Designing a minibinder against a Rhodothermales sporulation protein

The binder covers a surface of strands, a short helical stretch and proline-containing loops on a sporulation protein from a Rhodothermales bacterium, possibly a single domain of it. All structures and outcomes here are computed predictions, with no assay behind them.

Target sequence: MGFLDKLKAAAAVITGSSADVTLSPGPLVRGVPMPIDVKAVIGPKDVMCAGVYLKVAGLEEVEVPATAIRAGQVGGPVHAQSNTFEMTRPVAEAQVLQAGRAYEWTVEITLPLEVPPLYEGPMARHRIRAMAGIDCTGNDPDSGWVDLRPA

Starting binder, 64 residues: QEEEEEEEEAARKAREKWRKELKKKLMEKLREKRKENGSLDDEDIVEIAQEVLKEIEEHRKAAQ

Predicted starting complex, target first:
Amino acid sequence: MGFLDKLKAAAAVITGSSADVTLSPGPLVRGVPMPIDVKAVIGPKDVMCAGVYLKVAGLEEVEVPATAIRAGQVGGPVHAQSNTFEMTRPVAEAQVLQAGRAYEWTVEITLPLEVPPLYEGPMARHRIRAMAGIDCTGNDPDSGWVDLRPA
Amino acid sequence: QEEEEEEEEAARKAREKWRKELKKKLMEKLREKRKENGSLDDEDIVEIAQEVLKEIEEHRKAAQ
């Protein structure tokens, strides 16, 4: 592939996704390797990929009903959230992803035991989510965040 | 009219700051409780929310 072709491919990112990215994670057990399959189906143009990456993050969300906190104090329910951790793993190196092709990669991740456990209750929950993306010019195509499920 | 707009903007900013502080303190204390107990139950969440609201309201009254 010539230099001008690479420049044209990089410049061709437009509205809409240049690839369809999906995740298929295995079951989550903290401290135990978990396989995650990443699939990318490339659209009608080559993608100049600087790397394929996987992000994993925890989100703790809390919603306290107004009735539980005495209505006069707040005037409604309280919703709050915070990230509990975030990590990034490389999935694939820089390469040209060819138009019309499907690519698959498998990576293993091991969440440290220090990561809070998954939990879900009436007022609070902790979710762990993963997202794969392709680093390229313009908007990165990505899978969106996918909840990881316990084993 | 200009004075009313300035007062309304100041009130809006104060409410935003108060809510941000509330949410921040709430999540900080809930995180501490979860680390202590290994989990969060509804009673802990309610107690902590009520405690944070009291602390913020007392700080607000003291600043008047």

The binder has two helices joined by a loop. Its first helix runs along target V74, V78 to S82, V62 and E60, while its second lies over target V64, A68, I69, P122 and M123. Each variant mutates the running best, initially the starting binder.

1. Predicted affinity with V46Y/K54N declines from the running best. In the second helix, Y46 meets target A68 and M123 just as valine does, so the larger ring finds no new partner. N54 adds a hydrogen bond to target R70 where lysine has no steady contact. These contacts do not explain the decline.

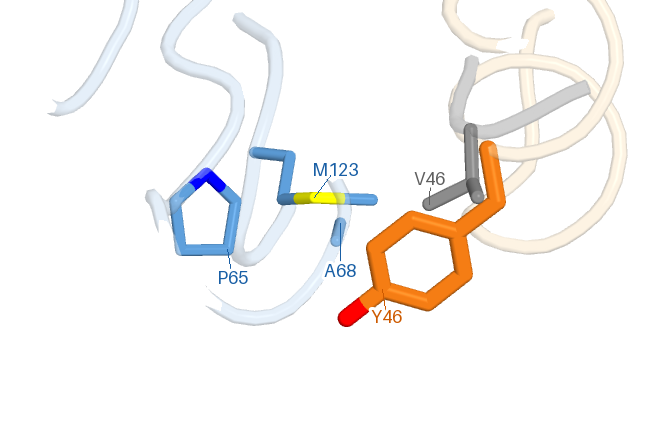
V46Y beside target P65, A68 and M123, with the old side chain gray, the new one orange and target residues blue. Dashes in these pictures mark polar contacts in a single prediction; the text counts only contacts that most of the models share.

2. Predicted binding with M27A/R31Q/I45V worsens sharply, and the model cannot place the binder confidently. Binder M27, in the first helix, spans target E60, V62 and A80 to S82, a reach alanine cannot match. That loss seems the likeliest cause, although binder I45, on target M123, also shrinks. Binder R31 only grazes target S82.

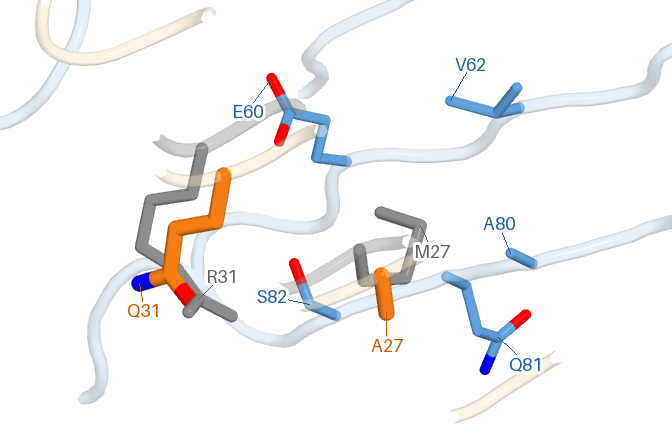
M27A and R31Q with target E60, V62, A80, Q81 and S82.

3. The L22M/R34M/D42W/A49W variant is dropped: it is predicted to bind far worse, with no reliable pose. Tryptophans replace small side chains facing target P122, M123 and V64, where they may not fit. Methionine at binder 34 cannot keep the salt bridge to target E60, and the contact with target V78 at binder 22 is also altered.

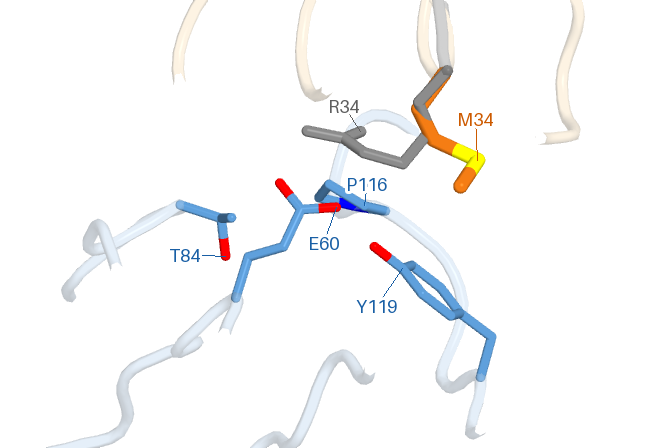
R34M, laid onto the earlier design's pose, with target E60, T84, P116 and Y119.

4. For D42N/V46Y, computed affinity falls below the running best. Binder N42 keeps aspartate's packing on target P122 and M123, but Y46 loses M123 and retains only A68. Both variants carrying V46Y decline, which suggests that compact valine suits this spot better, though neither isolates it.

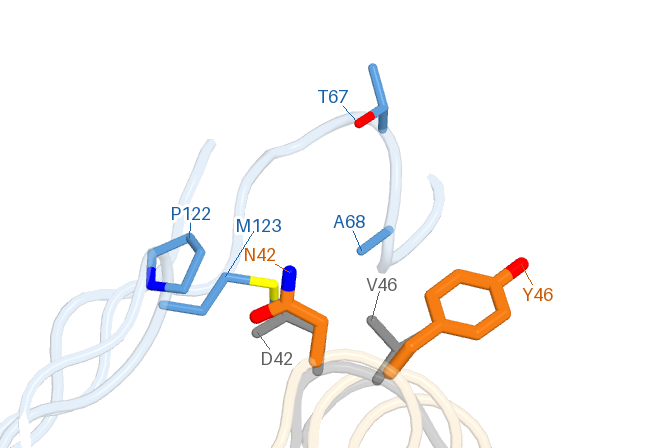
D42N and V46Y with target T67, A68, P122 and M123.

5. Modelled binding with L22Y/R34I weakens greatly, leaving the pose uncertain. Tyrosine brings a polar hydroxyl to the position facing hydrophobic target V78. Isoleucine removes the charge that pairs with target E60 and shortens the reach toward target P116. Either could be responsible.

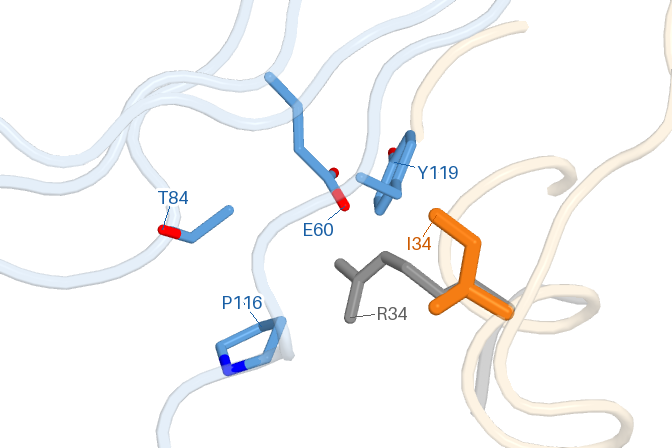
R34I with target E60, T84, P116 and Y119.

6. The R31E/D42Y variant is set aside, with far weaker predicted binding and no dependable placement. Binder 31 has little contact to lose, though a glutamate there might be repelled by target E60. Tyrosine at binder 42, like tryptophan earlier, may be too bulky beside target P122 and M123.

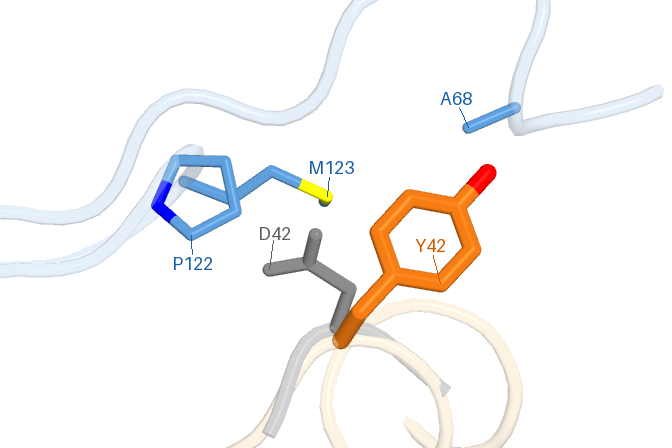
D42Y with target A68, P122 and M123.

7. Expected affinity with M27E/R34V/L53T/K54G slips below the running best. Binder E27 gains a hydrogen bond to the target Q81 backbone but gives up methionine's packing on E60, V62 and S82. Binder V34 still touches target E60 and P116, without the salt bridge, and T53 trades target V74 for A71. G54, like lysine, makes no steady contact. The lost packing and charge pairing probably outweigh the gains.

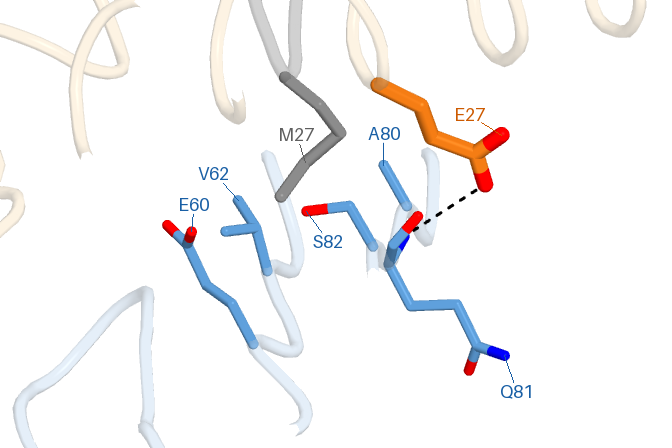
M27E with target E60, V62, A80, Q81 and S82.

8. Predicted binding with E9R/L22F/L53M improves, and this becomes the running best. Binder F22 stays on target V78, offering a broader nonpolar face than leucine. Binder M53 keeps target I69 and exchanges V74 for R70, while R9 has no steady contact. Binder R19 also gains a hydrogen bond to the target P77 backbone. Better hydrophobic fit is plausible, but no mutation earns the credit alone.

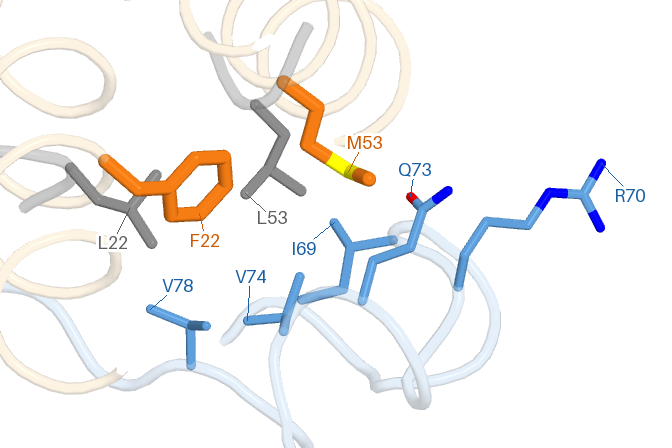
L53M and L22F with target I69, R70, Q73, V74 and V78.

9. The L26I/L40V/D42N variant brings no clear gain or loss in predicted binding and is not carried forward. Binder 26 and loop position 40 make marginal contacts at most, before and after, and N42 stays on target P122 and M123. Binder K23 and Q50 lose their hydrogen bonds to the target backbone, while L30 gains packing on target E60. Asparagine, close to aspartate in size, appears tolerable.

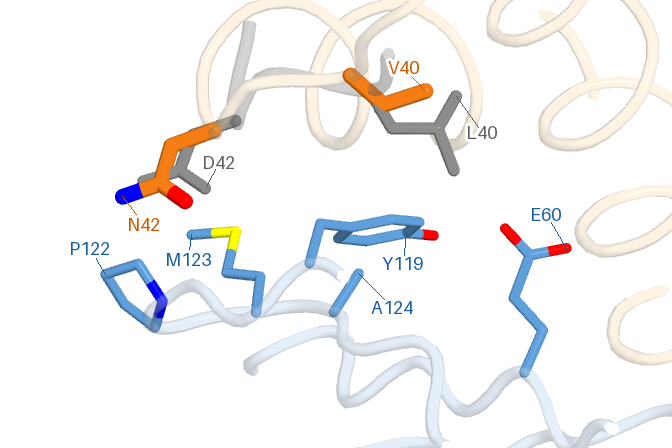
D42N and L40V with target E60, Y119, P122, M123 and A124.

10. Computed affinity with F22Q/I45V/A49E drops far below the running best, and no convincing pose emerges. Glutamine replaces the ring on target V78, and glutamate puts a charge against target V64. Both are poor partners for valine, making them likelier culprits than the trimming of binder I45.

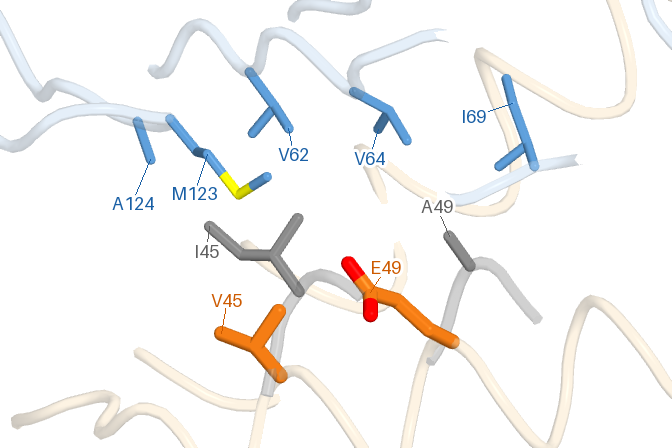
I45V and A49E, laid onto the earlier design's pose, with target V62, V64, I69, M123 and A124.

11. Predicted binding with F22H/D42E/A49G worsens severely, again without a trustworthy pose. Histidine is a more polar partner for target V78, and glutamate lengthens the side chain beside target P122 and M123. Glycine removes the methyl group on target V64 and may loosen the second helix. Their effects cannot be separated.

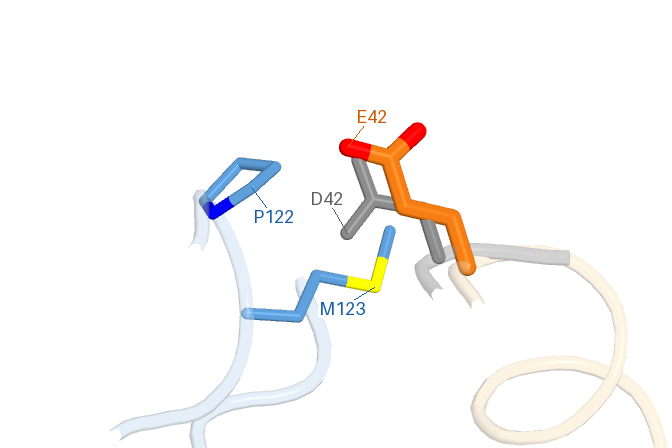
D42E with target P122 and M123.

12. The L40V/I45V/Q50E/E57I variant is kept as the running best, being predicted to bind better. Binder V40 settles on target Y119 and A124, which leucine only brushes, and V45 reaches target V62 as well as M123. Binder E50 swaps a hydrogen bond to the target A68 backbone for a salt bridge with target R70, while I57 makes only glancing contact. Binder L26 now rests on target V62 and V64, so the smaller side chains may permit closer seating. I45V, present in two earlier losses, is evidently acceptable in this combination.

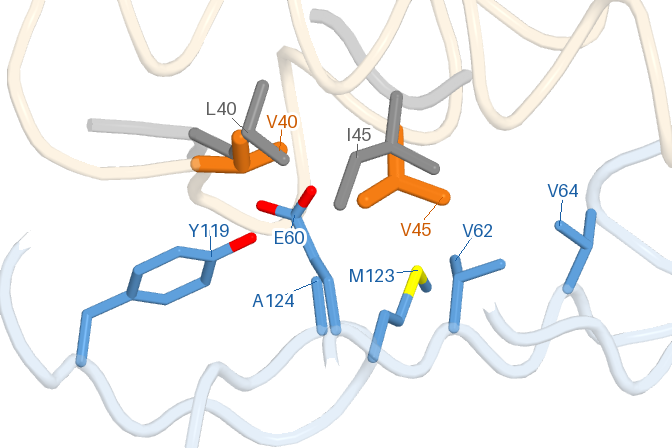
I45V and L40V with target E60, V62, V64, Y119, M123 and A124.

13. Modelled affinity with R19L/K23Q/L26Y/S39P falls steeply from the running best, and the pose is unresolved. Binder R19 hydrogen-bonds to the backbone of target V74 and P77, which a leucine side chain cannot do. Glutamine may not reproduce binder K23's hold on target V78 to A80. Tyrosine could crowd target V62 and V64, and proline constrains the loop beside target Y119.

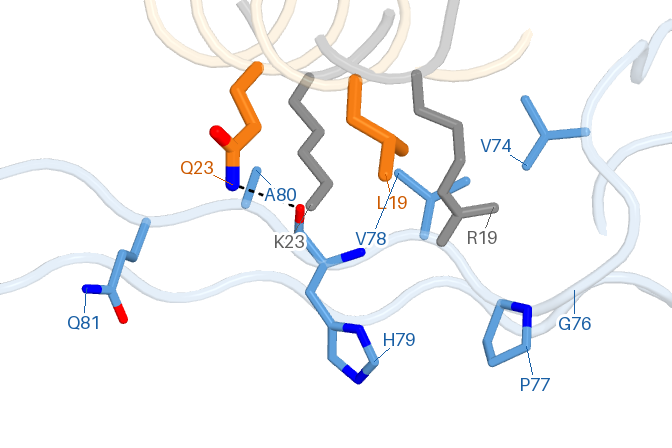
R19L and K23Q with target V74 and G76 to Q81.

14. Predicted binding with W18K/V45L worsens greatly. Binder K18 loses tryptophan's contact with target Q73. Binder L45 adds target V64 to its contacts, but L26 comes off target V62 and V64, and L30 off V62. The larger leucine may prop the first helix away, or the missing tryptophan may release it.

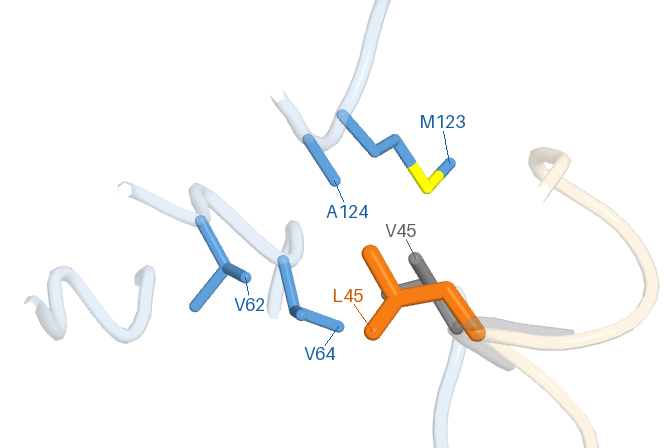
V45L with target V62, V64, M123 and A124.

15. The D42Y/M53W variant is discarded; its predicted binding is far weaker. Binder Y42 keeps packing on target M123 but loses P122 and aspartate's hydrogen bond to the M123 backbone. Binder W53 touches target Q73 instead of I69, A71 and V74, and binder W18 loses Q73. Both new rings seem too large for their sites.

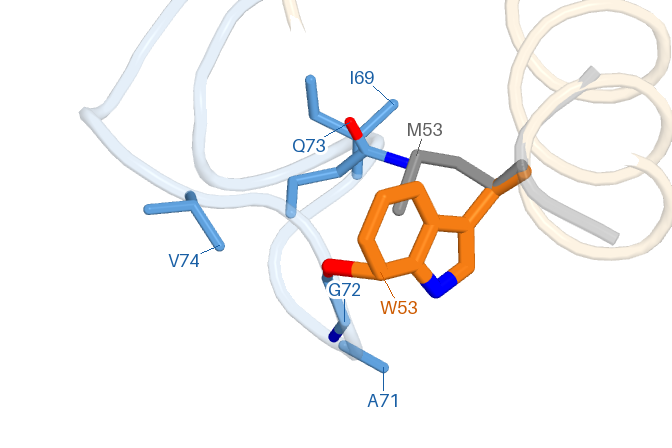
M53W with target I69, A71, G72, Q73 and V74.

16. Expected affinity with F22A/K23R/L26F/R34I lies far below the running best, with no credible placement. Alanine strips most of the side chain facing target V78, phenylalanine adds bulk against target V62 and V64, and isoleucine forfeits the salt bridge to target E60. These changes obscure any effect of the conservative K23R beside target H79.

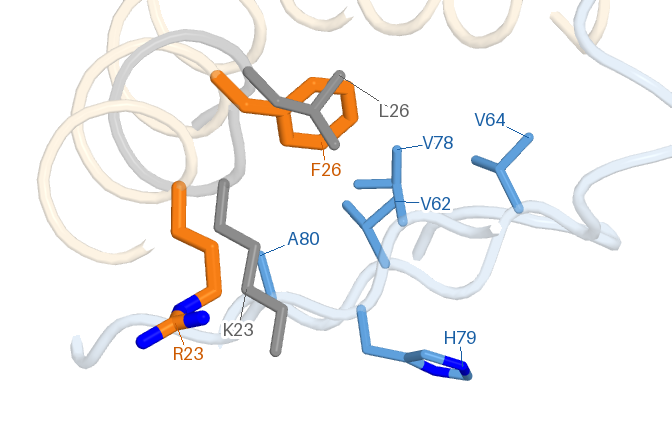
L26F and K23R with target V62, V64, V78, H79 and A80.

17. Computed binding with R19H/L30Q/R31K/G38N worsens sharply, and the binder's position is uncertain. Histidine is probably too short for arginine's hydrogen bonds to the target V74 and P77 backbone, and glutamine puts a polar group on target V62. Binder 31 and 38 have only faint contacts to lose, though replacing glycine could strain the loop.

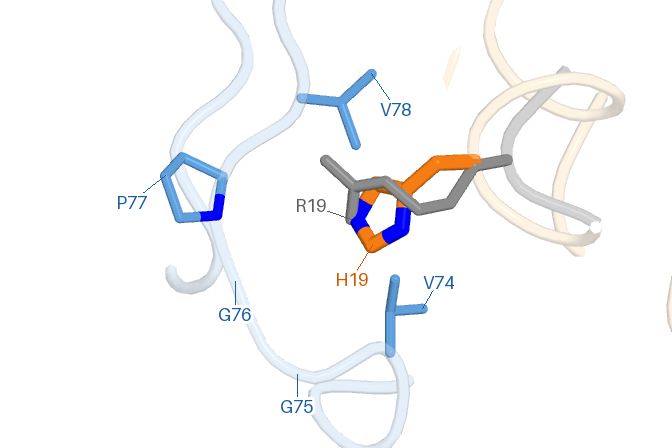
R19H with target V74, G75, G76, P77 and V78.

18. The Q1N/L30V variant is retained as the running best, with stronger predicted binding. Binder position 1 has no steady contact either way, and V30 meets target E60 and V62 just as leucine does. A snugger fit from the smaller side chain is possible, but the contacts do not show why it helps.

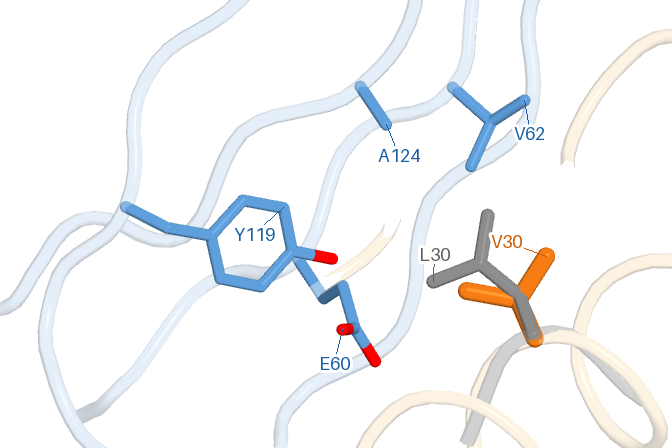
L30V with target E60, V62, Y119 and A124.

The best design overall carries Q1N/E9R/L22F/L30V/L40V/I45V/Q50E/L53M/E57I. It is predicted to bind far better than the starting binder, with a confidently modelled interface.

Final binder: NEEEEEEERAARKAREKWRKEFKKKLMEKVREKRKENGSVDDEDVVEIAEEVMKEIIEHRKAAQ

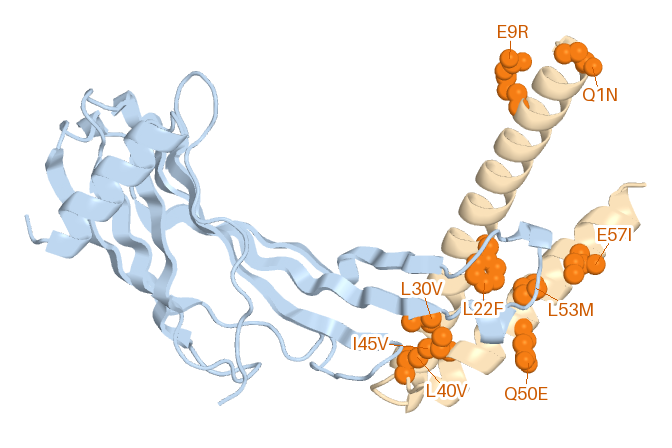
The final complex, with the target pale blue, the binder pale orange and side chains that differ from the start as orange spheres.

The predictions favor a closely fitted, largely hydrophobic interface. On the binder's first helix, they favor W18 near target V74, F22 on V78, L26 on V62 and V64, and a long, nonpolar M27 spanning E60, V62 and A80 to S82. Compact valines at binder 30, 40, 45 and 46 suit the surface around target V62, Y119, A124, M123 and A68, while flexible M53 covers target I69.

The favored polar anchors are binder R19 and K23 to the target backbone at V74, P77 and H79, binder R34 to target E60, and a short aspartate at binder 42 to the M123 backbone. The salt bridge from binder E50 to target R70 is less certain, since it does not persist in the final model.

The predictions disfavor large rings at binder 26, 42, 46, 49 and 53, polar or tiny residues at 22, and loss of M27, R19 or R34. Every variant changes several positions, so these preferences remain inferences from combinations.